Mutating an antibody Fv against a phage protein from Monoglobus pectinilyticus

The target was a phage protein from Monoglobus pectinilyticus, possibly a single domain of it: MAKDIENILTIKINGKEVQSRPFAFEDYADMQDKHLRGHSGACKLCYGVLISMFKGTAANKEYIDTMSIAEKDMLCRKLLDIYLNTISEVNELIKNQ

The starting Fv, with VH and VL each numbered sequentially: VH: QVQLKESGPGLVAPSQSLSITCTVSGFSLTNSRVNWVRQPPGKGLEWLGMISSGGITYYNSALKSRLSISKDNSKSQVFLKMNSLHTDDTARYYCARLSSSDDDYWGQGTTLTVSS VL: DIQMTQSPASLSASVGETVTITCRASGNVLGVLAWYQQKQGKSPQLLVYYANNLADGVPSRFSGSGSGTQYSLKINSLQPEDFGSYYCQHGVYLPLTFGGGTKLEIK

The predicted pose of the binder on its target:
């Protein structure tokens, strides 16, 4: 089941958990584009991917835009951890060529 | 309408180089990733690589030493180049806008035959 | 590199039957798995994304399932238009590997 996958995010809305789709390599590529353009703040790197991961759920863009800074920061930190693990995997692939 | 179309040389001798152009319309290359996939005759699909909207390239490690992807955003073109061709590189080559969100778009593919 | 092993490699079935195609990954692909259909002479077409989501326009007789290293595509009540080749692909790490394919033939 999707809940055993550590590369999903969860937002609680009115006591109910809303789960994202899993993080994919295409999300890494999108964040890497922003990272190399000098966007290094957690929220700036994460926002587009966060919106995409919850697309079609109750945690839509409008809801996410109403979230507190603290709530957004916690979500972005988890997404950054996933992104940084993906950087590690890409670096291992480069070393093995 | 989103469209992708591959154009290539058709027939090439071994040890030569391949260049295939993917011309896109209906979307901007500054907003989309483009993937390259090939399929040898009667065989399965093989992912070759991808170029991001920002121009960063990612390659299948098995082919990375011979493979180069680039693009020209203003011409709406993505380029695949491959050096040191073998007969095993005979395949149909596709460019595709692949998305995790719901829709995919593939070109019709162009056939490359590597033969003496 | 994560290898994708698809089975069976070929399958003959009659219209109206239910078939299941499986895809096994050599490492956890975290639910980031797509299924494609390819009819002879045509480009591939997305059927399922993120293991169990149907792409737009795909009939409900198709369903995807699985997690971790084991994934399945089920086709209920086969129709004549369902015959062709099927490929899984993971999207979690480089390379974004396809399975070897399953050719589904009408008897």
């Amino acid at each position: 089941m999707a809940k055993d996958i550590e590369n999903i995010l969860t937002i609680k809305i009115n006591g109910k958990e809303v789960q994202s789709r899993p993080f994919a390599f295409e999300d890494y590529a999108d964040m890497q584009d922003k990272h190399l353009r000098g966007h290094s703040g957690a929220c700036k790197l994460c926002y587009g991917v966060l919106i995409s991961m919850f697309k079609g759920t109750a945690a839509n863009k409008e809801y996410i835009d109403t979230m507190s800074i603290a709530e957004k920061d916690m979500l972005c930190r988890k997404l950054l951890d996933i992104y940084l693990n993906t950087i590690s995997e890409v670096n291992e692939l480069i070393k093995n060529q | 309408q989103v469209q992708l179309k591959e154009s290539g040389p058709g027939l090439v001798a071994p040890s030569q180089s391949l260049s295939i152009t993917c011309t896109v319309s209906g979307f901007s290359l500054t907003n989309s990733r483009v993937n390259w996939v090939r399929q040898p005759p009667g065989k399965g699909l093989e992912w070759l690589g991808m170029i991001s909207s920002g121009g960063i390239t990612y390659y299948n490690s098995a082919l990375k030493s011979r493979l180069s992807i680039s693009k020209d955003n203003s011409k709406s073109q993505v380029f695949l180049k491959m050096n040191s061709l073998h007969t095993d590189d005979t395949a149909r080559y596709y460019c595709a806008r692949l998305s995790s969100s719901d829709d995919d778009y593939w070109g019709q593919g162009t056939t490359l035959t590597v033969s003496s | 590199d994560i290898q994708m092993t698809q089975s069976p490699a070929s399958l003959s079935a009659s219209v109206g039957e239910t078939v299941t195609i499986t895809c096994r990954a050599s490492g956890n692909v975290l639910g980031v798995l797509a299924w494609y259909q390819q009819k002879q002479g045509k480009s591939p077409q997305l059927l399922v994304y993120y293991a169990n989501n149907l792409a737009d326009g795909v009939p409900s007789r198709f369903s995807g399932s699985g997690s971790g290293t084991q994934y399945s595509l089920k086709i209920n009540s086969l129709q004549p238009e369902d015959f062709g080749s099927y490929y899984c692909q993971h999207g979690v790490y480089l390379p974004l590997t396809f399975g070897g394919g399953t050719k589904l033939e009408i008897k």

Nothing was measured at the bench, and every structure and effect on binding below was computed.

The first candidate, VH R33S/S52D/S100N, was predicted to bind far worse than the starting design, which remained the running best. VH R33 had formed salt bridges with target E26 and D30, while VH S52 and S100 had hydrogen-bonded to target D33 and E26, respectively. No reliable pose emerged. Removing a positive charge and adding a negative one beside this acidic helix probably hurt, though the mutations were not separated.

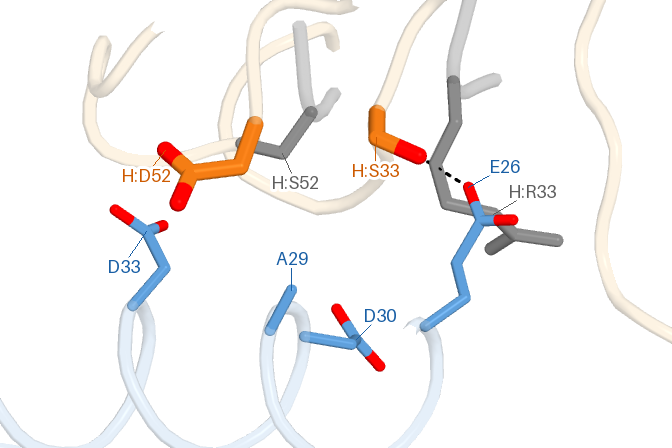
VH R33S and S52D near target E26, D30 and D33, with old side chains gray, new ones orange and target residues blue. Here and below, any dashes link polar atoms that lie close in one sampled model; the description keeps to bonds found in a majority of the models.

With VH Y58V engineered in, the target was expected to find the Fv a far looser partner. This CDR-H2 tyrosine had lain against target F25, Y28 and A29, and without it the complex could not be placed with confidence. A short, branched valine presumably could not cover the same surface. The mutation was dropped.

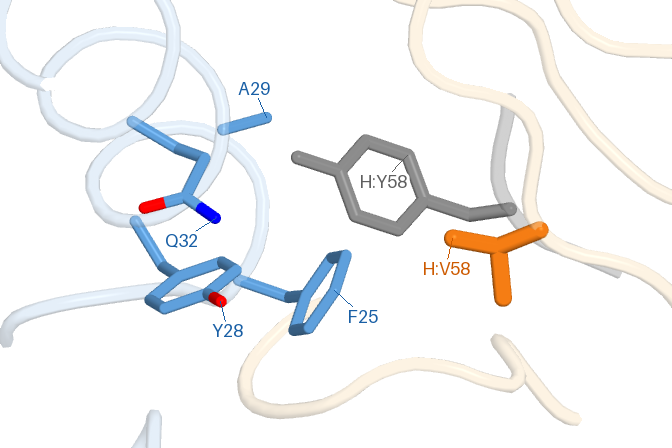
VH Y58V laid onto the earlier pose, with target F25, Y28, A29 and Q32.

For VL V32Y/G91S/Y93Q, predicted binding was far lower, and the candidate was discarded. VL V32 had rested on target P22 and A24, VL G91 had made a backbone-to-backbone hydrogen bond with target F25, and VL Y93 had leaned on target E89. Without a dependable new pose, the damage could not be traced to any one mutation.

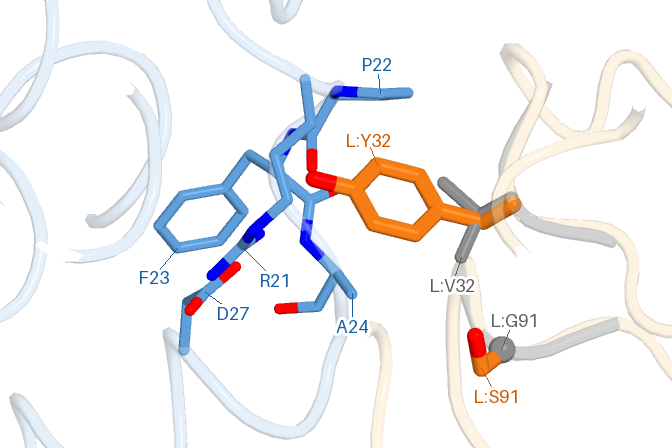
VL V32Y and G91S laid onto the earlier pose, near target R21, P22, F23 and A24.

For VL L30K, the computed verdict on binding was favorable. The CDR-L1 leucine had made a nonpolar contact with target I5. Lysine instead formed a salt bridge with target E89, and VL Y93 gained a hydrogen bond to the same glutamate. Pairing that charge seemed to be worth more than the old hydrophobic contact. This candidate became the running best.

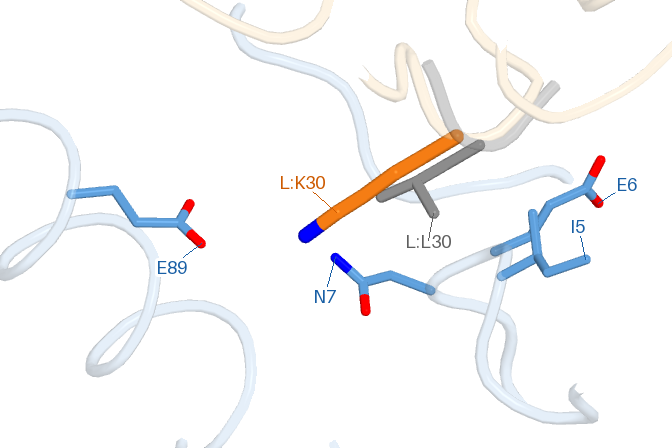
VL L30K with target I5, E6, N7 and E89.

The VH S52N variant was modelled as binding far worse than the running best and was rejected. Asparagine bonded to the backbone of target A29 in place of serine's bond to target D33. VH S53 and G54 also lost their bonds to D33, and VH I56 left target Q32. The larger side chain apparently disturbed the whole CDR-H2 hold on D33, and new contacts from VH Y58 to target Q32 and VL K30 to target E6 did not compensate.

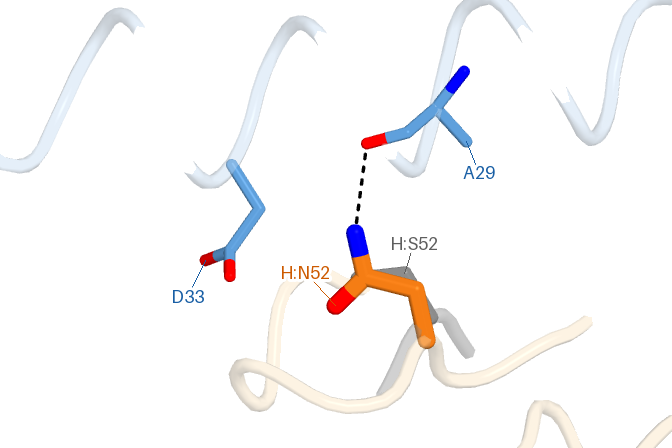
VH S52N with target A29 and D33.

Given VH S53W/I56V/S99D, the target was predicted to find an essentially unchanged partner. Tryptophan gave up serine's hydrogen bond to target D33, but bonded to target D30 and spread over D33, K34 and R37. Valine kept little of isoleucine's contact with target Q32, D33 and L36, and VH position 99 only grazed target E26 before and after. VL Y50 also came away from target A24. Gains and losses may have cancelled, and the running best stood.

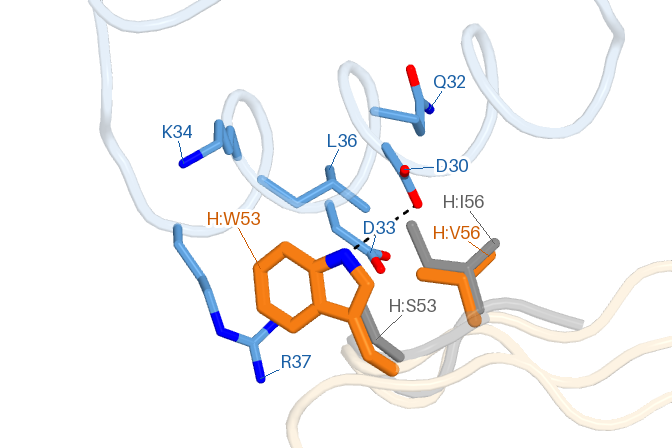
VH S53W and I56V along target D30, Q32, D33, K34, L36 and R37.

For VH Y58I with VL G31A/L96F, computed binding was far lower, and none was kept. VH Y58 and VL L96 had both contacted target F25, whereas VL G31 had only skirted target E6 and P22. No trustworthy pose was found. Losing the tyrosine was a plausible cause, given VH Y58V, but the VL mutations could have contributed.

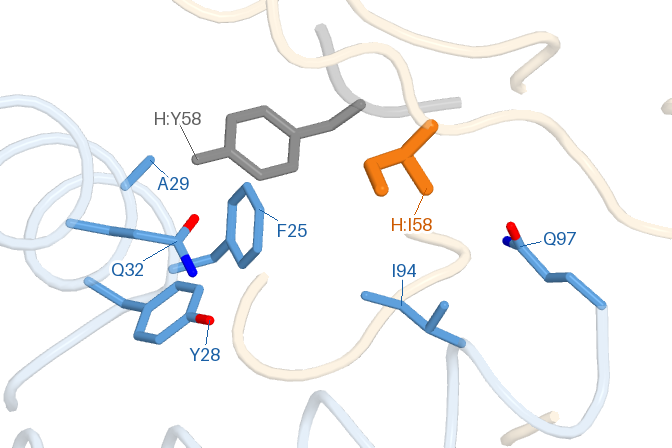
VH Y58I with target F25, Y28, A29 and Q32.

On VL K30H/G31W/G91L, the predicted verdict was unfavorable, and the running best was retained. The pose shifted. Histidine met target R21 and P22 instead of pairing with E89, tryptophan reached target K55, and the backbone bond at VL position 91 moved from target F25 to E26. VH N31 gained contacts with target L36 and R37, but VH S52 and G54 released target D33. The new arrangement seemed a poor trade for the lost polar bonds, though no single mutation could be blamed.

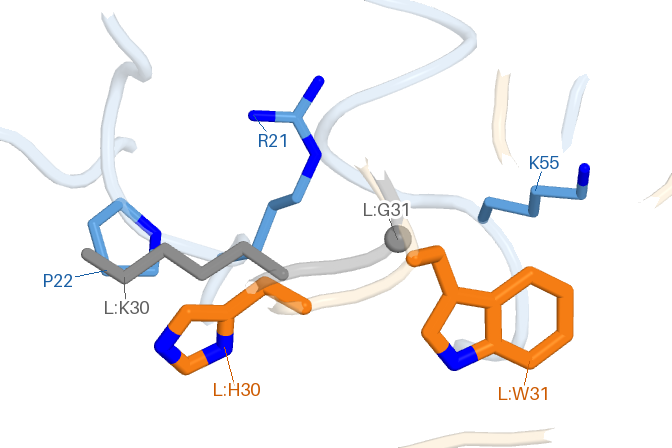
VL K30H and G31W near target R21, P22 and K55, with the old binder laid onto the new pose.

The variant combining VH Y58Q with VL N28M/V92M was predicted to bind worse and was set aside. The methionines, at previously marginal positions, reached target D4 (VL M28) and target F23 and A24 (VL M92). Glutamine, however, held none of the tyrosine's contacts. VH R33 lost its salt bridge to target E26, and VH I56 left target D33 and L36. The VH losses probably outweighed the VL gains.

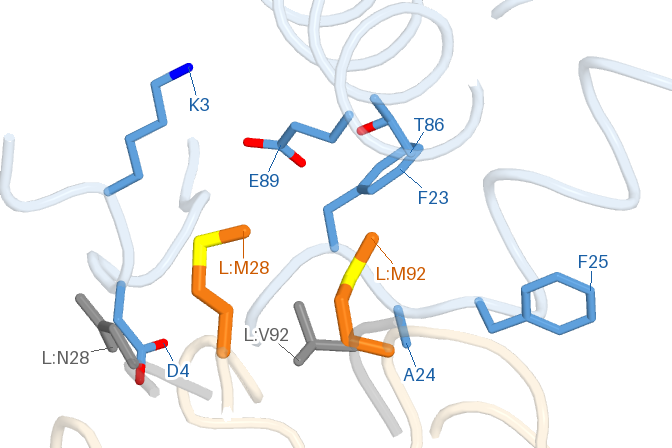
VL N28M and V92M near target D4, F23, A24 and F25.

With VH S100T, the target was expected to find about the same partner, so serine stayed. Threonine in this CDR-H3 position kept a hydrogen bond and close contact with target E26, but lacked serine's bond to target R21 and its backbone bond to E26. Those losses appeared to cost little.

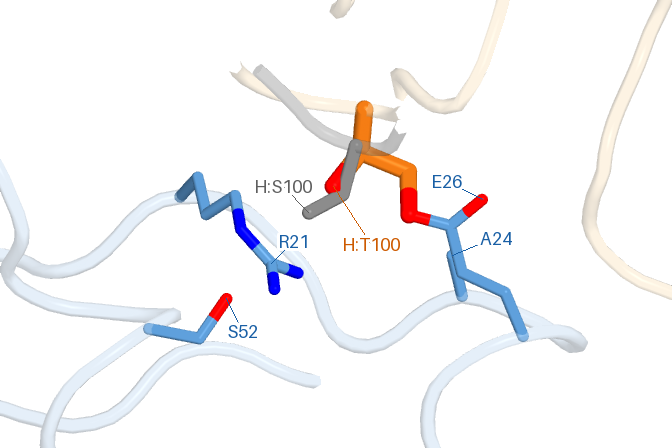
VH S100T with target R21, A24 and E26.

For VL N28M alone, predicted binding was steady, and the running best was unchanged. Asparagine had only brushed target I5, and methionine found no lasting contact. This suggested a peripheral position, and an unlikely source of the decline when it accompanied VH Y58Q and VL V92M.

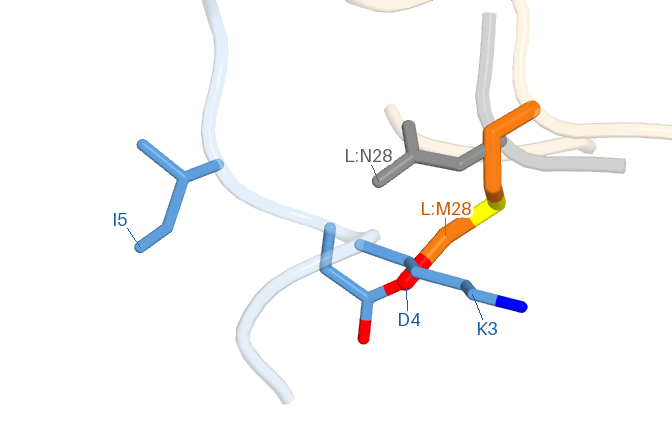
VL N28M near target K3, D4 and I5.

For VL L94S, the modelled verdict was favorable. Both leucine and serine at this CDR-L3 position sat against target F25, so the contacts did not explain the gain. A smaller side chain may have let the ring settle more comfortably. The mutation joined VL L30K in the running best.

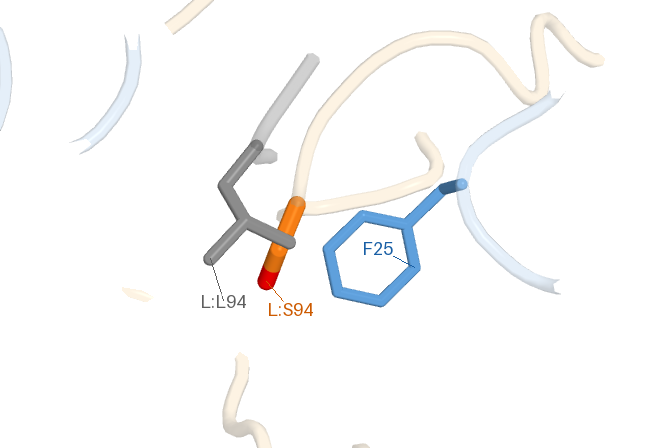
VL L94S beside target F25.

The VH Y58L variant was predicted to bind far worse and was dropped. Leucine still touched target F25 but no longer reached A29. VH I56 also lost contact with target Q32, and VH S100 sat less closely against target E26. As with valine, a greasy side chain was not enough, which pointed to a need for tyrosine's broad, flat ring.

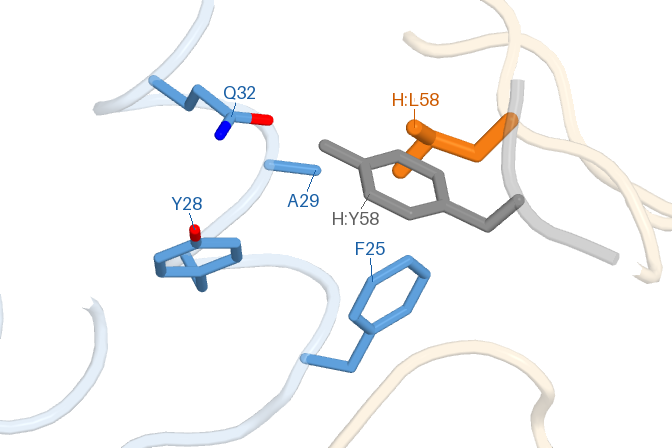
VH Y58L with target F25, Y28, A29 and Q32.

With VH S100I built in, the target was expected to find the Fv neither tighter nor looser. Isoleucine gave up serine's side-chain contacts with target R21 and E26 and kept only the backbone bond to E26. Together with the threonine result, this suggested that the hydroxyl was dispensable. The mutation was not carried forward.

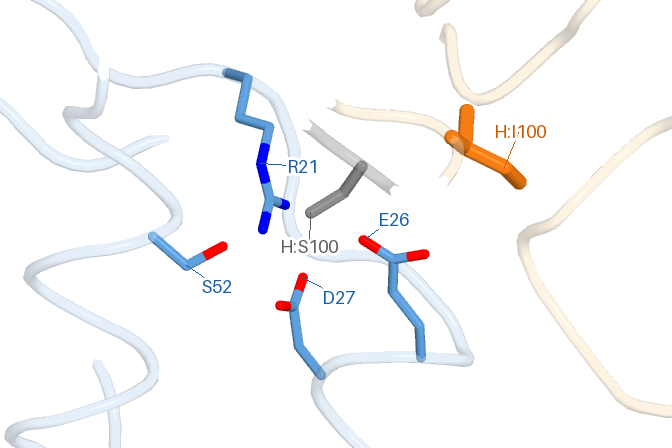
VH S100I with target R21, E26 and D27.

For VH M50V/Y58S with VL N28T, computed binding was lower, and the running best held. Valine preserved methionine's contact with target F25, and threonine picked up target D4. Serine, though, scarcely reached F25 and lost the tyrosine's contact with target A29. The missing ring was again the likeliest cause, although it was not isolated here.

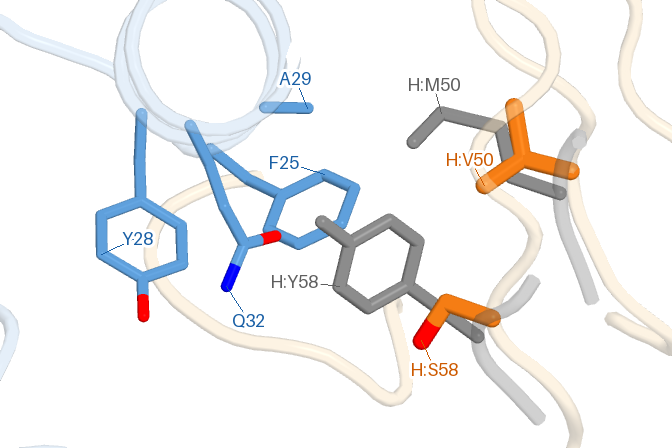
VH Y58S and M50V with target F25, Y28, A29 and Q32.

On VH S100T with VL Y50F/G91L, the predicted verdict was favorable, and all three were kept. Threonine bonded to target E26 through side chain and backbone but let go of R21. Phenylalanine lost tyrosine's hydrogen bond to target R21 yet still covered R21, P22 and A24. Leucine preserved the backbone bond to target F25. The contacts offered no clear reason for the gain. VH S100T had been neutral in an earlier background, which hinted at the VL mutations or the combination.

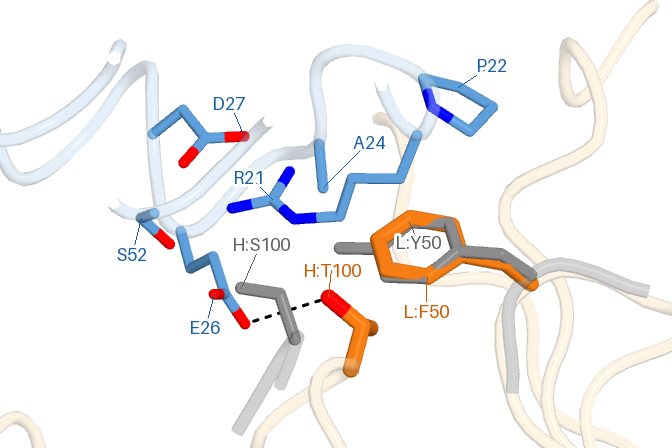
VL Y50F and VH S100T near target R21, P22, A24 and E26.

That candidate, carrying VH S100T and VL L30K/Y50F/G91L/L94S, was the best overall. It had a confidently modelled interface and was predicted to bind far better than the start.

Its sequence was: VH: QVQLKESGPGLVAPSQSLSITCTVSGFSLTNSRVNWVRQPPGKGLEWLGMISSGGITYYNSALKSRLSISKDNSKSQVFLKMNSLHTDDTARYYCARLSTSDDDYWGQGTTLTVSS VL: DIQMTQSPASLSASVGETVTITCRASGNVKGVLAWYQQKQGKSPQLLVYFANNLADGVPSRFSGSGSGTQYSLKINSLQPEDFGSYYCQHLVYSPLTFGGGTKLEIK

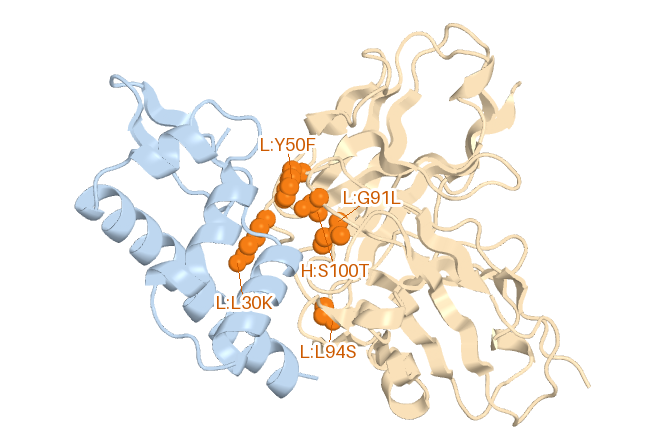
The final complex, with the target pale blue, the binder pale orange and the mutated side chains as orange spheres.

The predictions favored a binder that surrounded target F25 and satisfied the nearby acids. Around F25, that meant an aromatic tyrosine at VH 58, nonpolar support from VH M50 and VL L96, a backbone bond from VL 91, and serine rather than leucine at VL 94. For the acids, it meant positive charge at VH 33 facing target E26 and D30 and at VL 30 facing target E89, with a small serine at VH 52 so that CDR-H2 could bond to target D33. An aromatic ring at VL 50 covered target R21, P22 and A24 and did not appear to need a hydroxyl.

VH 100 tolerated serine, threonine or isoleucine, and VL 28 seemed to matter little. The predictions argued against replacing VH Y58, since every candidate that did so fared worse, and against enlarging VH S52. Candidates that gave up the salt bridges of VH R33 or VL K30 also declined, though always with other mutations present.